The target is a methylated-DNA--protein-cysteine methyltransferase from Alphaproteobacteria: MNLDKTNIFGSIRTPIGIISVQEKNKKILSLNWTNRIIEPSTPLLIKTLLKIKNYFEKKKDICSIPIKLDKTDAQIKILLAIMNIPIGRFTTYGKLAKQLNTHPRFVGYTCSINPLPLIIPCHRILSVDKKIGGYSCGKGKETKLWLLKHEKIYL

The starting design is a 69-residue minibinder: QKEEEEEKIKKEAKKVIEKINKLMEKNGEDPAELIEELYAAVNGDNPKAFLKFLKEMLKEMEEDFKKQQ

Predicted structure:
Amino acid sequence: MNLDKTNIFGSIRTPIGIISVQEKNKKILSLNWTNRIIEPSTPLLIKTLLKIKNYFEKKKDICSIPIKLDKTDAQIKILLAIMNIPIGRFTTYGKLAKQLNTHPRFVGYTCSINPLPLIIPCHRILSVDKKIGGYSCGKGKETKLWLLKHEKIYL
Amino acid sequence: QKEEEEEKIKKEAKKVIEKINKLMEKNGEDPAELIEELYAAVNGDNPKAFLKFLKEMLKEMEEDFKKQQ
């Protein structure tokens, strides 16, 4: 059986909860909150979870992870643009929408369906006047606020 | 049962997208790229959440165009 065709999971404890990462075909497909500890069993899962650990412990950005996005072309364009926002930086829904020639609410919707939070750092997208905006992951806005404070982005 | 409800939601979503299309055209804006993006997203994983987003977007746009009068 070719391991590239099976779904494989690994998880890690973090300050914002237990985070599980899914691998398929040597790509990371999803990141979710879970209540289970799953020992990572592949080099990609081990490397990915280590980068997540280092983000929390050493404030290192999470980068160079092979991902697969099963979204529309417009949604992928938005998610990839978000992935390029560095740790400690932010933008707004309106500014990103203008850059990508789309609507701010469509950017917000796309953030709400982000399959890879942290790796695609949608918590770095704010409403105007540094208002927090929404967050669909973890404990919602509480988790987003924690991440922003961790990155020294003060609202 | 669930698939029938989702199909009804997707049909309603398409109707709201068409209202957004007509509203943009009526107000002199070119809807083509945005409308294409919205139609492509109809078949996503959460049609109910997408429909809610579309209704909020339409309402916001209607309010914005009224302010221009």

The site centers on the target's Arg105, Phe106 and Tyr109, helical residues that offer a positive charge beside an aromatic surface. Ala74, Gln75, Ser112 and Ile113, also helical, border them, as do the loop residues Thr72, Asn101, Thr102, His103 and Ser136. The binder meets this surface with helices 2 and 3. All structures and effects on binding here are a prediction model's plausible guesses, and none has been measured.

## Mutant 1: M61L

M61L puts a branched side chain in place of a flexible one in binder helix 3, and the predicted effect is positive. Met61 only grazes the target's His103, and Leu61 only grazes its Arg105, so the contacts do not explain the gain. Leu61 joins the working design.

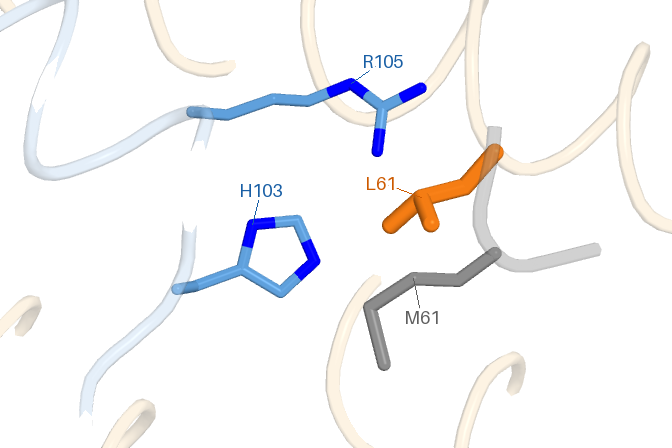
M61L beside target His103 and Arg105, with the old side chain in gray, the new one in orange and target residues in blue. Only one of the repeated predictions is pictured each time, with dashes for its possible hydrogen bonds; a bond that most other predictions lack is treated as absent in the text.

## Mutant 2: E33D and E37R

Together, E33D and E37R in helix 2 are predicted to destabilize the complex greatly. In the working design, Glu33 hydrogen-bonds to target Asn101, while Glu37 hydrogen-bonds to target Thr102 and rests against Ala74 and Phe106. The mutant cannot be placed reliably. Shortening one side chain and reversing the other's charge may disrupt this polar edge, but their effects cannot be separated. Neither is kept.

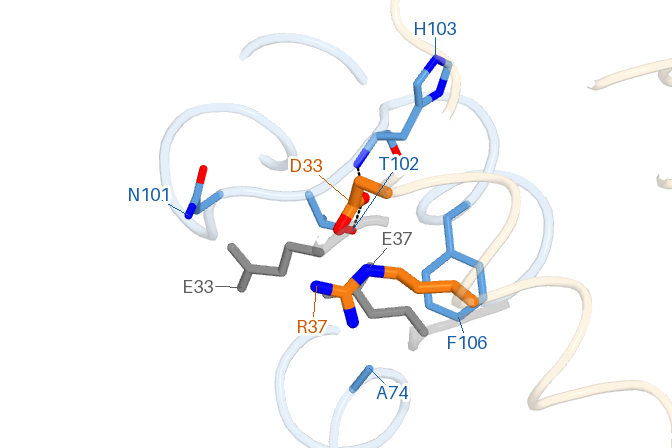
E33D and E37R with target Ala74, Asn101, Thr102, His103 and Phe106.

## Mutant 3: A41F

With A41F in helix 2, the design is expected to be a much weaker binder. Ala41 sits just within reach of the target's Thr72, Gln75 and Phe106, and no convincing complex emerges with phenylalanine there. The ring probably needs more room than the gap provides. Alanine stays.

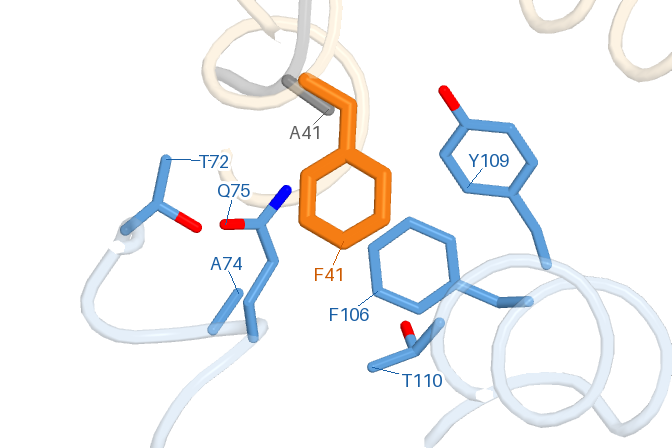
A41F among target residues including Thr72, Gln75 and Phe106.

## Mutant 4: F50H

The predicted effect of F50H, in helix 3, is negative. Phe50 lies against target Tyr109, and histidine keeps that contact while adding a hydrogen bond. Nearby binder residues gain packing against target Tyr109 and Ser112, but Glu33, Phe53 and Met57 lose their respective contacts with target Asn101, Arg105 and His103. The new hydrogen bond apparently does not repay the losses across the interface, and Phe50 is retained.

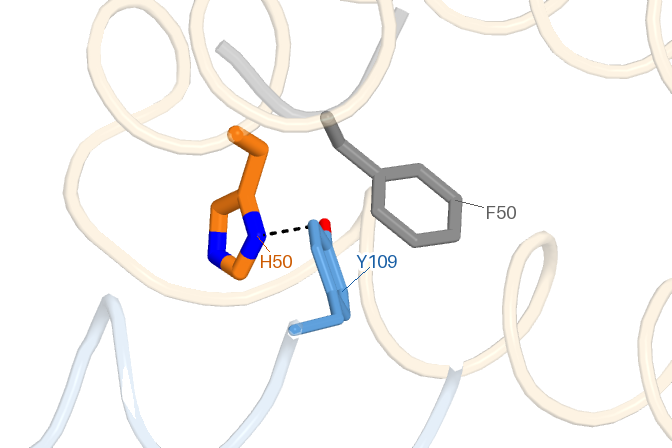
F50H next to target Tyr109.

## Mutant 5: D64Y

D64Y replaces an acid in helix 3 with an aromatic residue and is predicted to destabilize the complex severely. Asp64 forms a salt bridge with target Arg105, which neutral tyrosine cannot do, and the mutant has no dependable binding position. Lost charge pairing or added bulk could be responsible. The change is dropped.

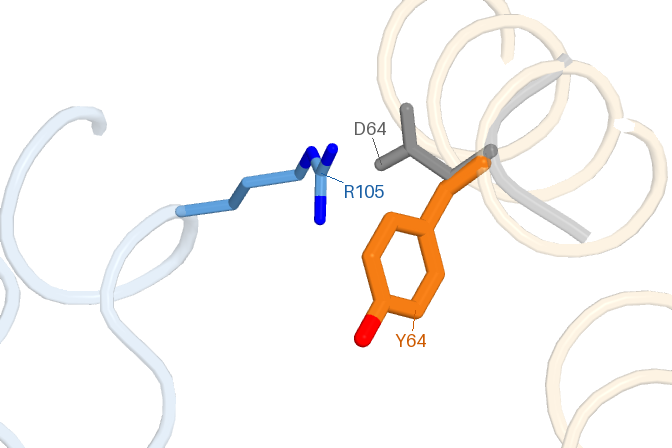
D64Y near target Arg105, with the mutant laid onto the earlier design's pose.

## Mutant 6: A49K and F53M

Combining A49K and F53M in helix 3 gives what is expected to be a much stronger binder. Ala49 hardly reaches target Tyr109, whereas Lys49 lies along Tyr109 and Ser112 and hydrogen-bonds to Ser136. Met53 keeps the contacts that Phe53 makes with target Arg105 and Tyr109 and adds Phe106. Elsewhere, binder Ala41 gains packing on Phe106 as Glu37 loses it, and binder Glu56 settles against Arg105.

Lysine offers a long hydrocarbon stem with a polar tip, and flexible methionine may fit among the target's side chains better than a rigid ring. Either could drive the gain, and both enter the working design.

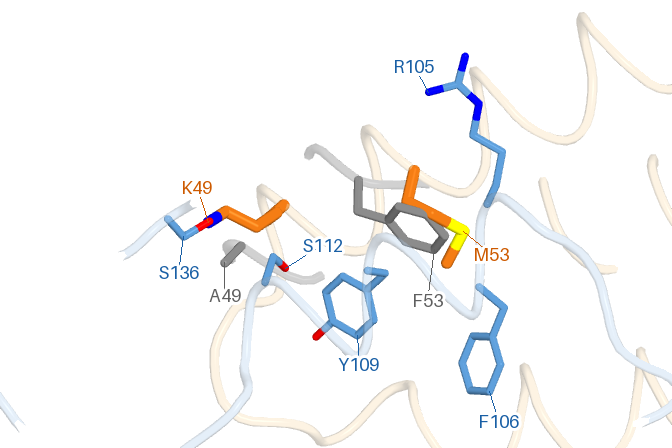
A49K and F53M with target Arg105, Phe106, Tyr109, Ser112 and Ser136.

## Mutant 7: E56D

For E56D in helix 3, the predicted effect is neutral. Both acids lean against target Arg105 and form a salt bridge with it, which suggests that exact length matters little here when the charge is preserved. The working design keeps Glu56.

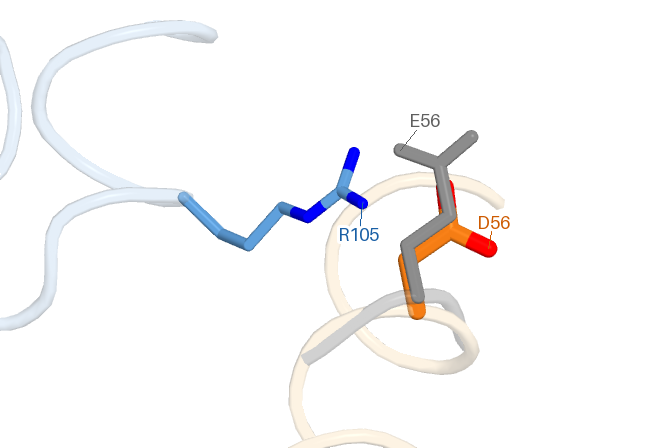
E56D beside target Arg105.

## Mutant 8: D45P

D45P, in the loop between binder helices 2 and 3, has a strongly negative predicted effect. Asp45 makes a salt bridge with target Lys71, and with proline the binder's placement becomes uncertain. Proline both removes the charge and restricts the backbone, so either the ion pair or the loop's shape may matter. Asp45 remains.

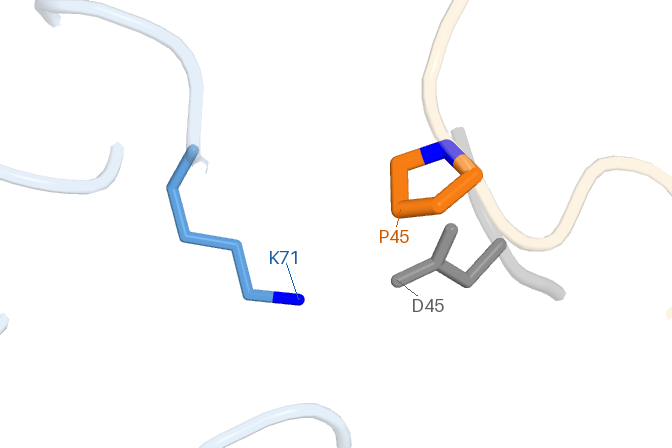
D45P near target Lys71.

## Mutant 9: E56R and E60L

The helix 3 pair E56R and E60L is predicted to destabilize the complex. Both glutamates lie against target Arg105 and form salt bridges with it. Without them the binder docks differently: Arg56 hydrogen-bonds to the backbone of target Pro40 and touches target Ile46, while Leu60 meets target Thr42 and Pro43. Losing the acids and facing Arg105 with another positive charge plausibly disfavors the original site. Both changes are discarded.

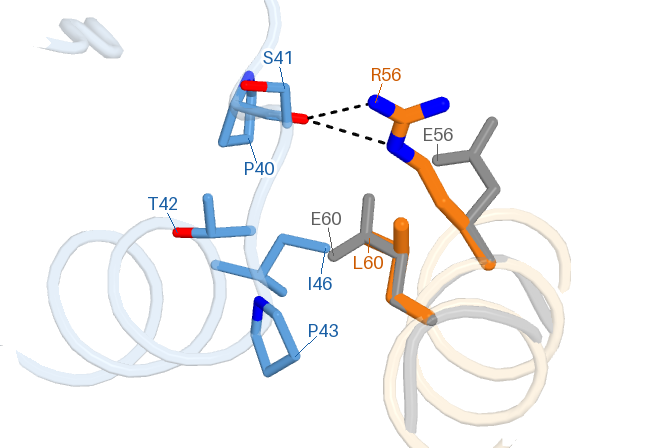
E56R and E60L with target Pro40, Thr42, Pro43 and Ile46, the old binder laid onto the new pose.

## Mutant 10: E33K

E33K reverses a charge in helix 2, and predicted stability is essentially unchanged. Glu33 hydrogen-bonds to target Asn101. Lys33 rests on that residue and hydrogen-bonds to the target backbone at Leu100 and Asn101, so this loop seems able to partner a long polar side chain of either charge. Glu33 stays.

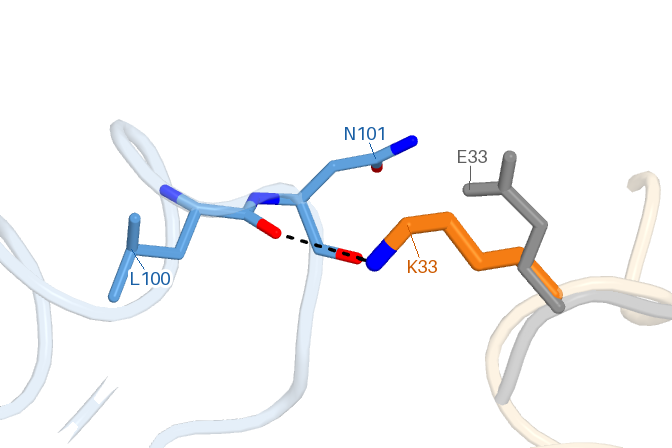
E33K with target Leu100 and Asn101.

## Mutant 11: E33G and E60Y

A mutant carrying E33G in helix 2 and E60Y in helix 3 is expected to be a far weaker binder. Gly33 loses the hydrogen bond to target Asn101 and finds no lasting partner. The binder shifts, and Tyr60 lies against target Gly108, Tyr109 and Ser112 in place of the salt bridge to Arg105. Either loss could contribute, as could glycine's tendency to loosen helices. Neither change is carried forward.

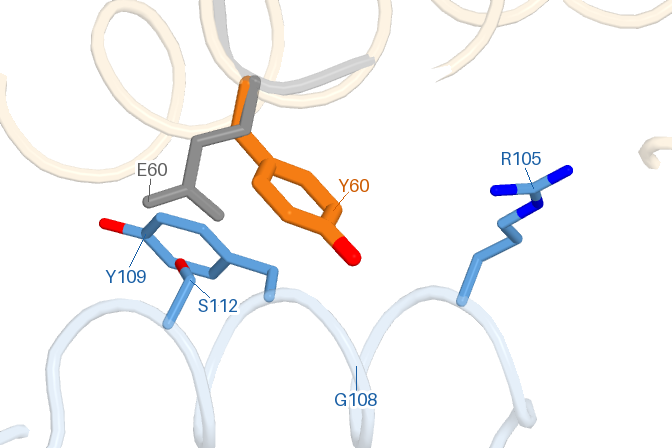
E60Y with target Arg105, Gly108, Tyr109 and Ser112, the old binder laid onto the new pose.

## Mutant 12: M53Q

The predicted effect of M53Q in helix 3 is strongly negative. Met53 nestles among target Arg105, Phe106 and Tyr109, while the glutamine mutant yields no trustworthy arrangement. The two side chains are similar in size, so the likely problem is burying a polar amide against aromatic rings. Methionine is retained.

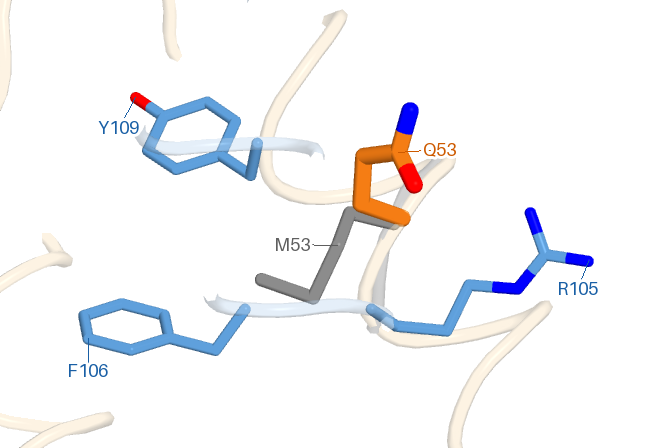
M53Q with target Arg105, Phe106 and Tyr109, the mutant laid onto the earlier design's pose.

## Mutant 13: E60W

E60W, alone in helix 3, is predicted to destabilize the complex. In an altered binding orientation, Trp60 still touches target Arg105 and spreads over Gly108, Tyr109 and Ser112, but the salt bridge is gone. Leucine and tyrosine here also accompany a repositioned binder, which suggests that the acid helps set the orientation. Glu60 is kept.

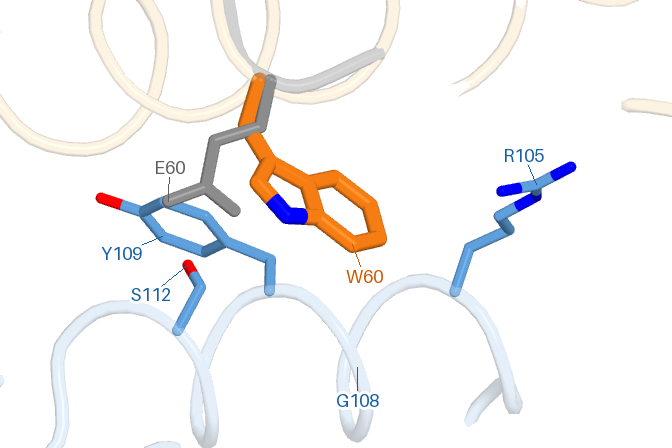
E60W with target Arg105, Gly108, Tyr109 and Ser112, the old binder laid onto the new pose.

## Mutant 14: M53G

Removing a helix 3 side chain with M53G is expected to make a much weaker binder. Glycine cannot replace methionine's packing against target Arg105, Phe106 and Tyr109, and the model finds no clear way to dock it. Taken with M53Q, this points to a need for nonpolar bulk, though glycine may also weaken the helix. Met53 stays.

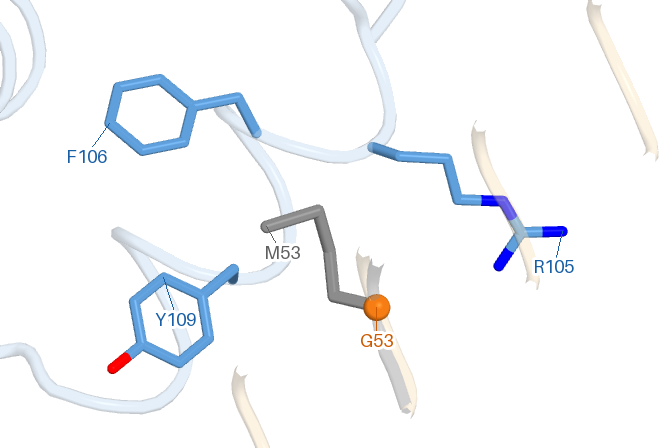
M53G with target Arg105, Phe106 and Tyr109, the mutant laid onto the earlier design's pose.

## Mutant 15: N46H

N46H, in the binder loop before helix 3, is predicted to stabilize the complex. Asn46 merely brushes target Tyr109, whereas His46 sits against target Ile113. Binder Met57 also gains contact with target Phe106, although Lys49 loses its packing on target Ser112. The flat ring probably extends the interface over a hydrophobic patch. His46 becomes part of the working design.

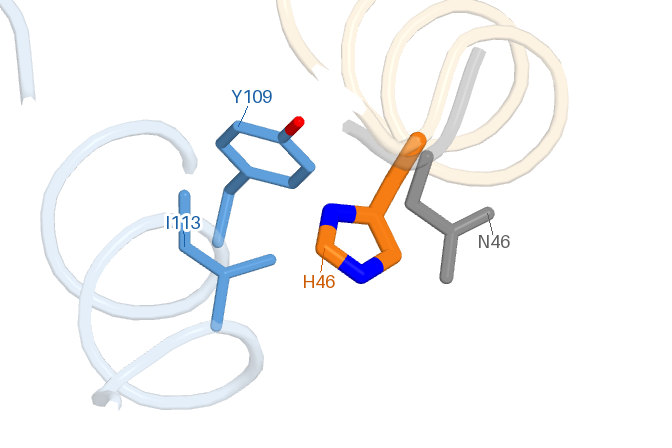
N46H with target Tyr109 and Ile113.

## Mutant 16: H46V

At the same loop position, H46V has a negative predicted effect. Valine only skims target Tyr109 and Ile113, and the contact between binder Met57 and target Phe106 disappears. Like asparagine, valine seems too short to cover Ile113, despite being hydrophobic. His46 remains.

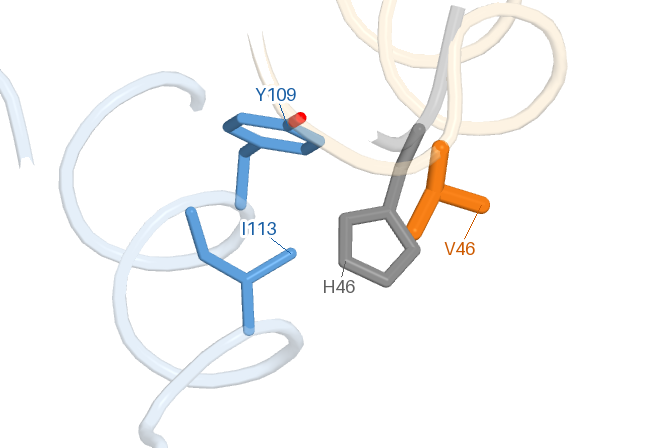
H46V with target Tyr109 and Ile113.

## Mutant 17: F50W and M57S

F50W and M57S, both in helix 3, are predicted to destabilize the complex sharply. Phe50 covers target Tyr109, and Met57 spans target His103, Arg105 and Phe106. The mutant's position on the target is unresolved. Tryptophan may crowd one spot while serine leaves a hollow at the other, but neither is tested alone. Both are dropped.

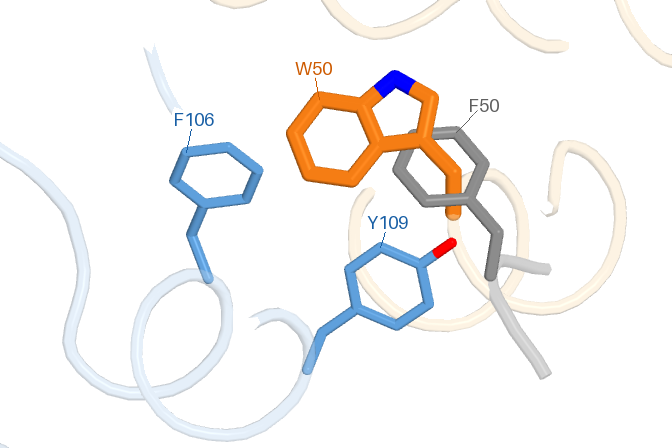
F50W beside target Phe106 and Tyr109.

## Mutant 18: A41I and E56G

With A41I in helix 2 and E56G in helix 3, the design is expected to be a far weaker binder. Ile41 extends alanine's contact with target Phe106 to Gln75 and Tyr109, while Gly56 gives up the salt bridge to target Arg105. Binder Glu33 and Leu34 lose hold of target Asn101 and His103, Glu37 switches its hydrogen bond from target Thr102 to Thr72, and Glu60 meets His103. Bulk at position 41 may displace helix 2, consistent with A41F, but the lost acid could matter as much. Neither change is kept.

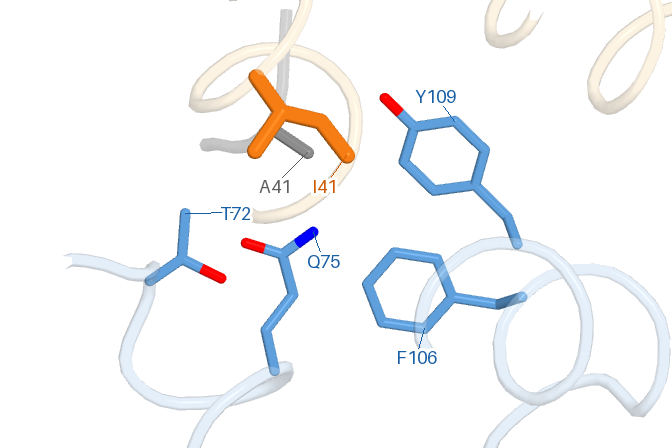
A41I with target Thr72, Gln75, Phe106 and Tyr109.

## The resulting design

The best design carries M61L, A49K, F53M and N46H: QKEEEEEKIKKEAKKVIEKINKLMEKNGEDPAELIEELYAAVNGDHPKKFLKMLKEMLKELEEDFKKQQ

Its interface is modelled with confidence, and it is expected to be a much stronger binder than the starting design.

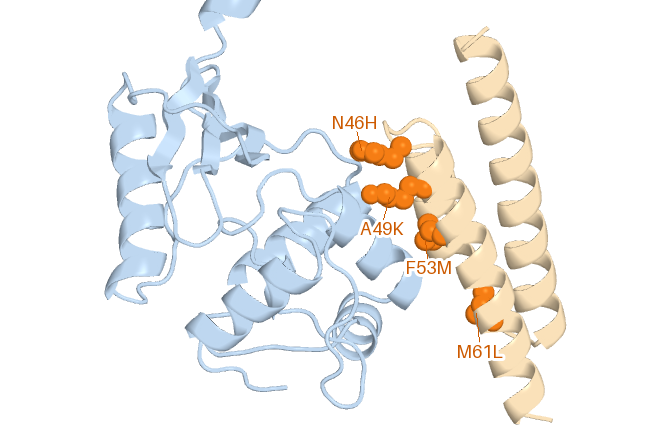
The whole final complex, with the target in pale blue, the binder in pale orange and side chains that differ from the start as orange spheres.

## What this target wants

The predictions favor a nonpolar center over the target's Phe106, Tyr109 and the stem of Arg105. Binder Met53 touches all of these, supported by Leu38, Phe50, Met57 and a small Ala41, while Leu34 and Leu61 cover target His103. They also favor acids facing the target's positive charges: binder positions 56, 60 and probably 64 for Arg105, and perhaps 45 for Lys71. Position 56 accepts either acid.

At the rim, the favored binder has a ring at 46 that reaches target Ile113, a lysine at 49 along target Tyr109 and Ser112, and a glutamate at 37 bonded to target Thr102. Position 33 takes either glutamate or lysine. The predictions argue against glutamine or glycine at 53, histidine at 50, bulk at 41, proline at 45, and trading the acids around Arg105 for aromatic rings, even when a ring touches more of the target.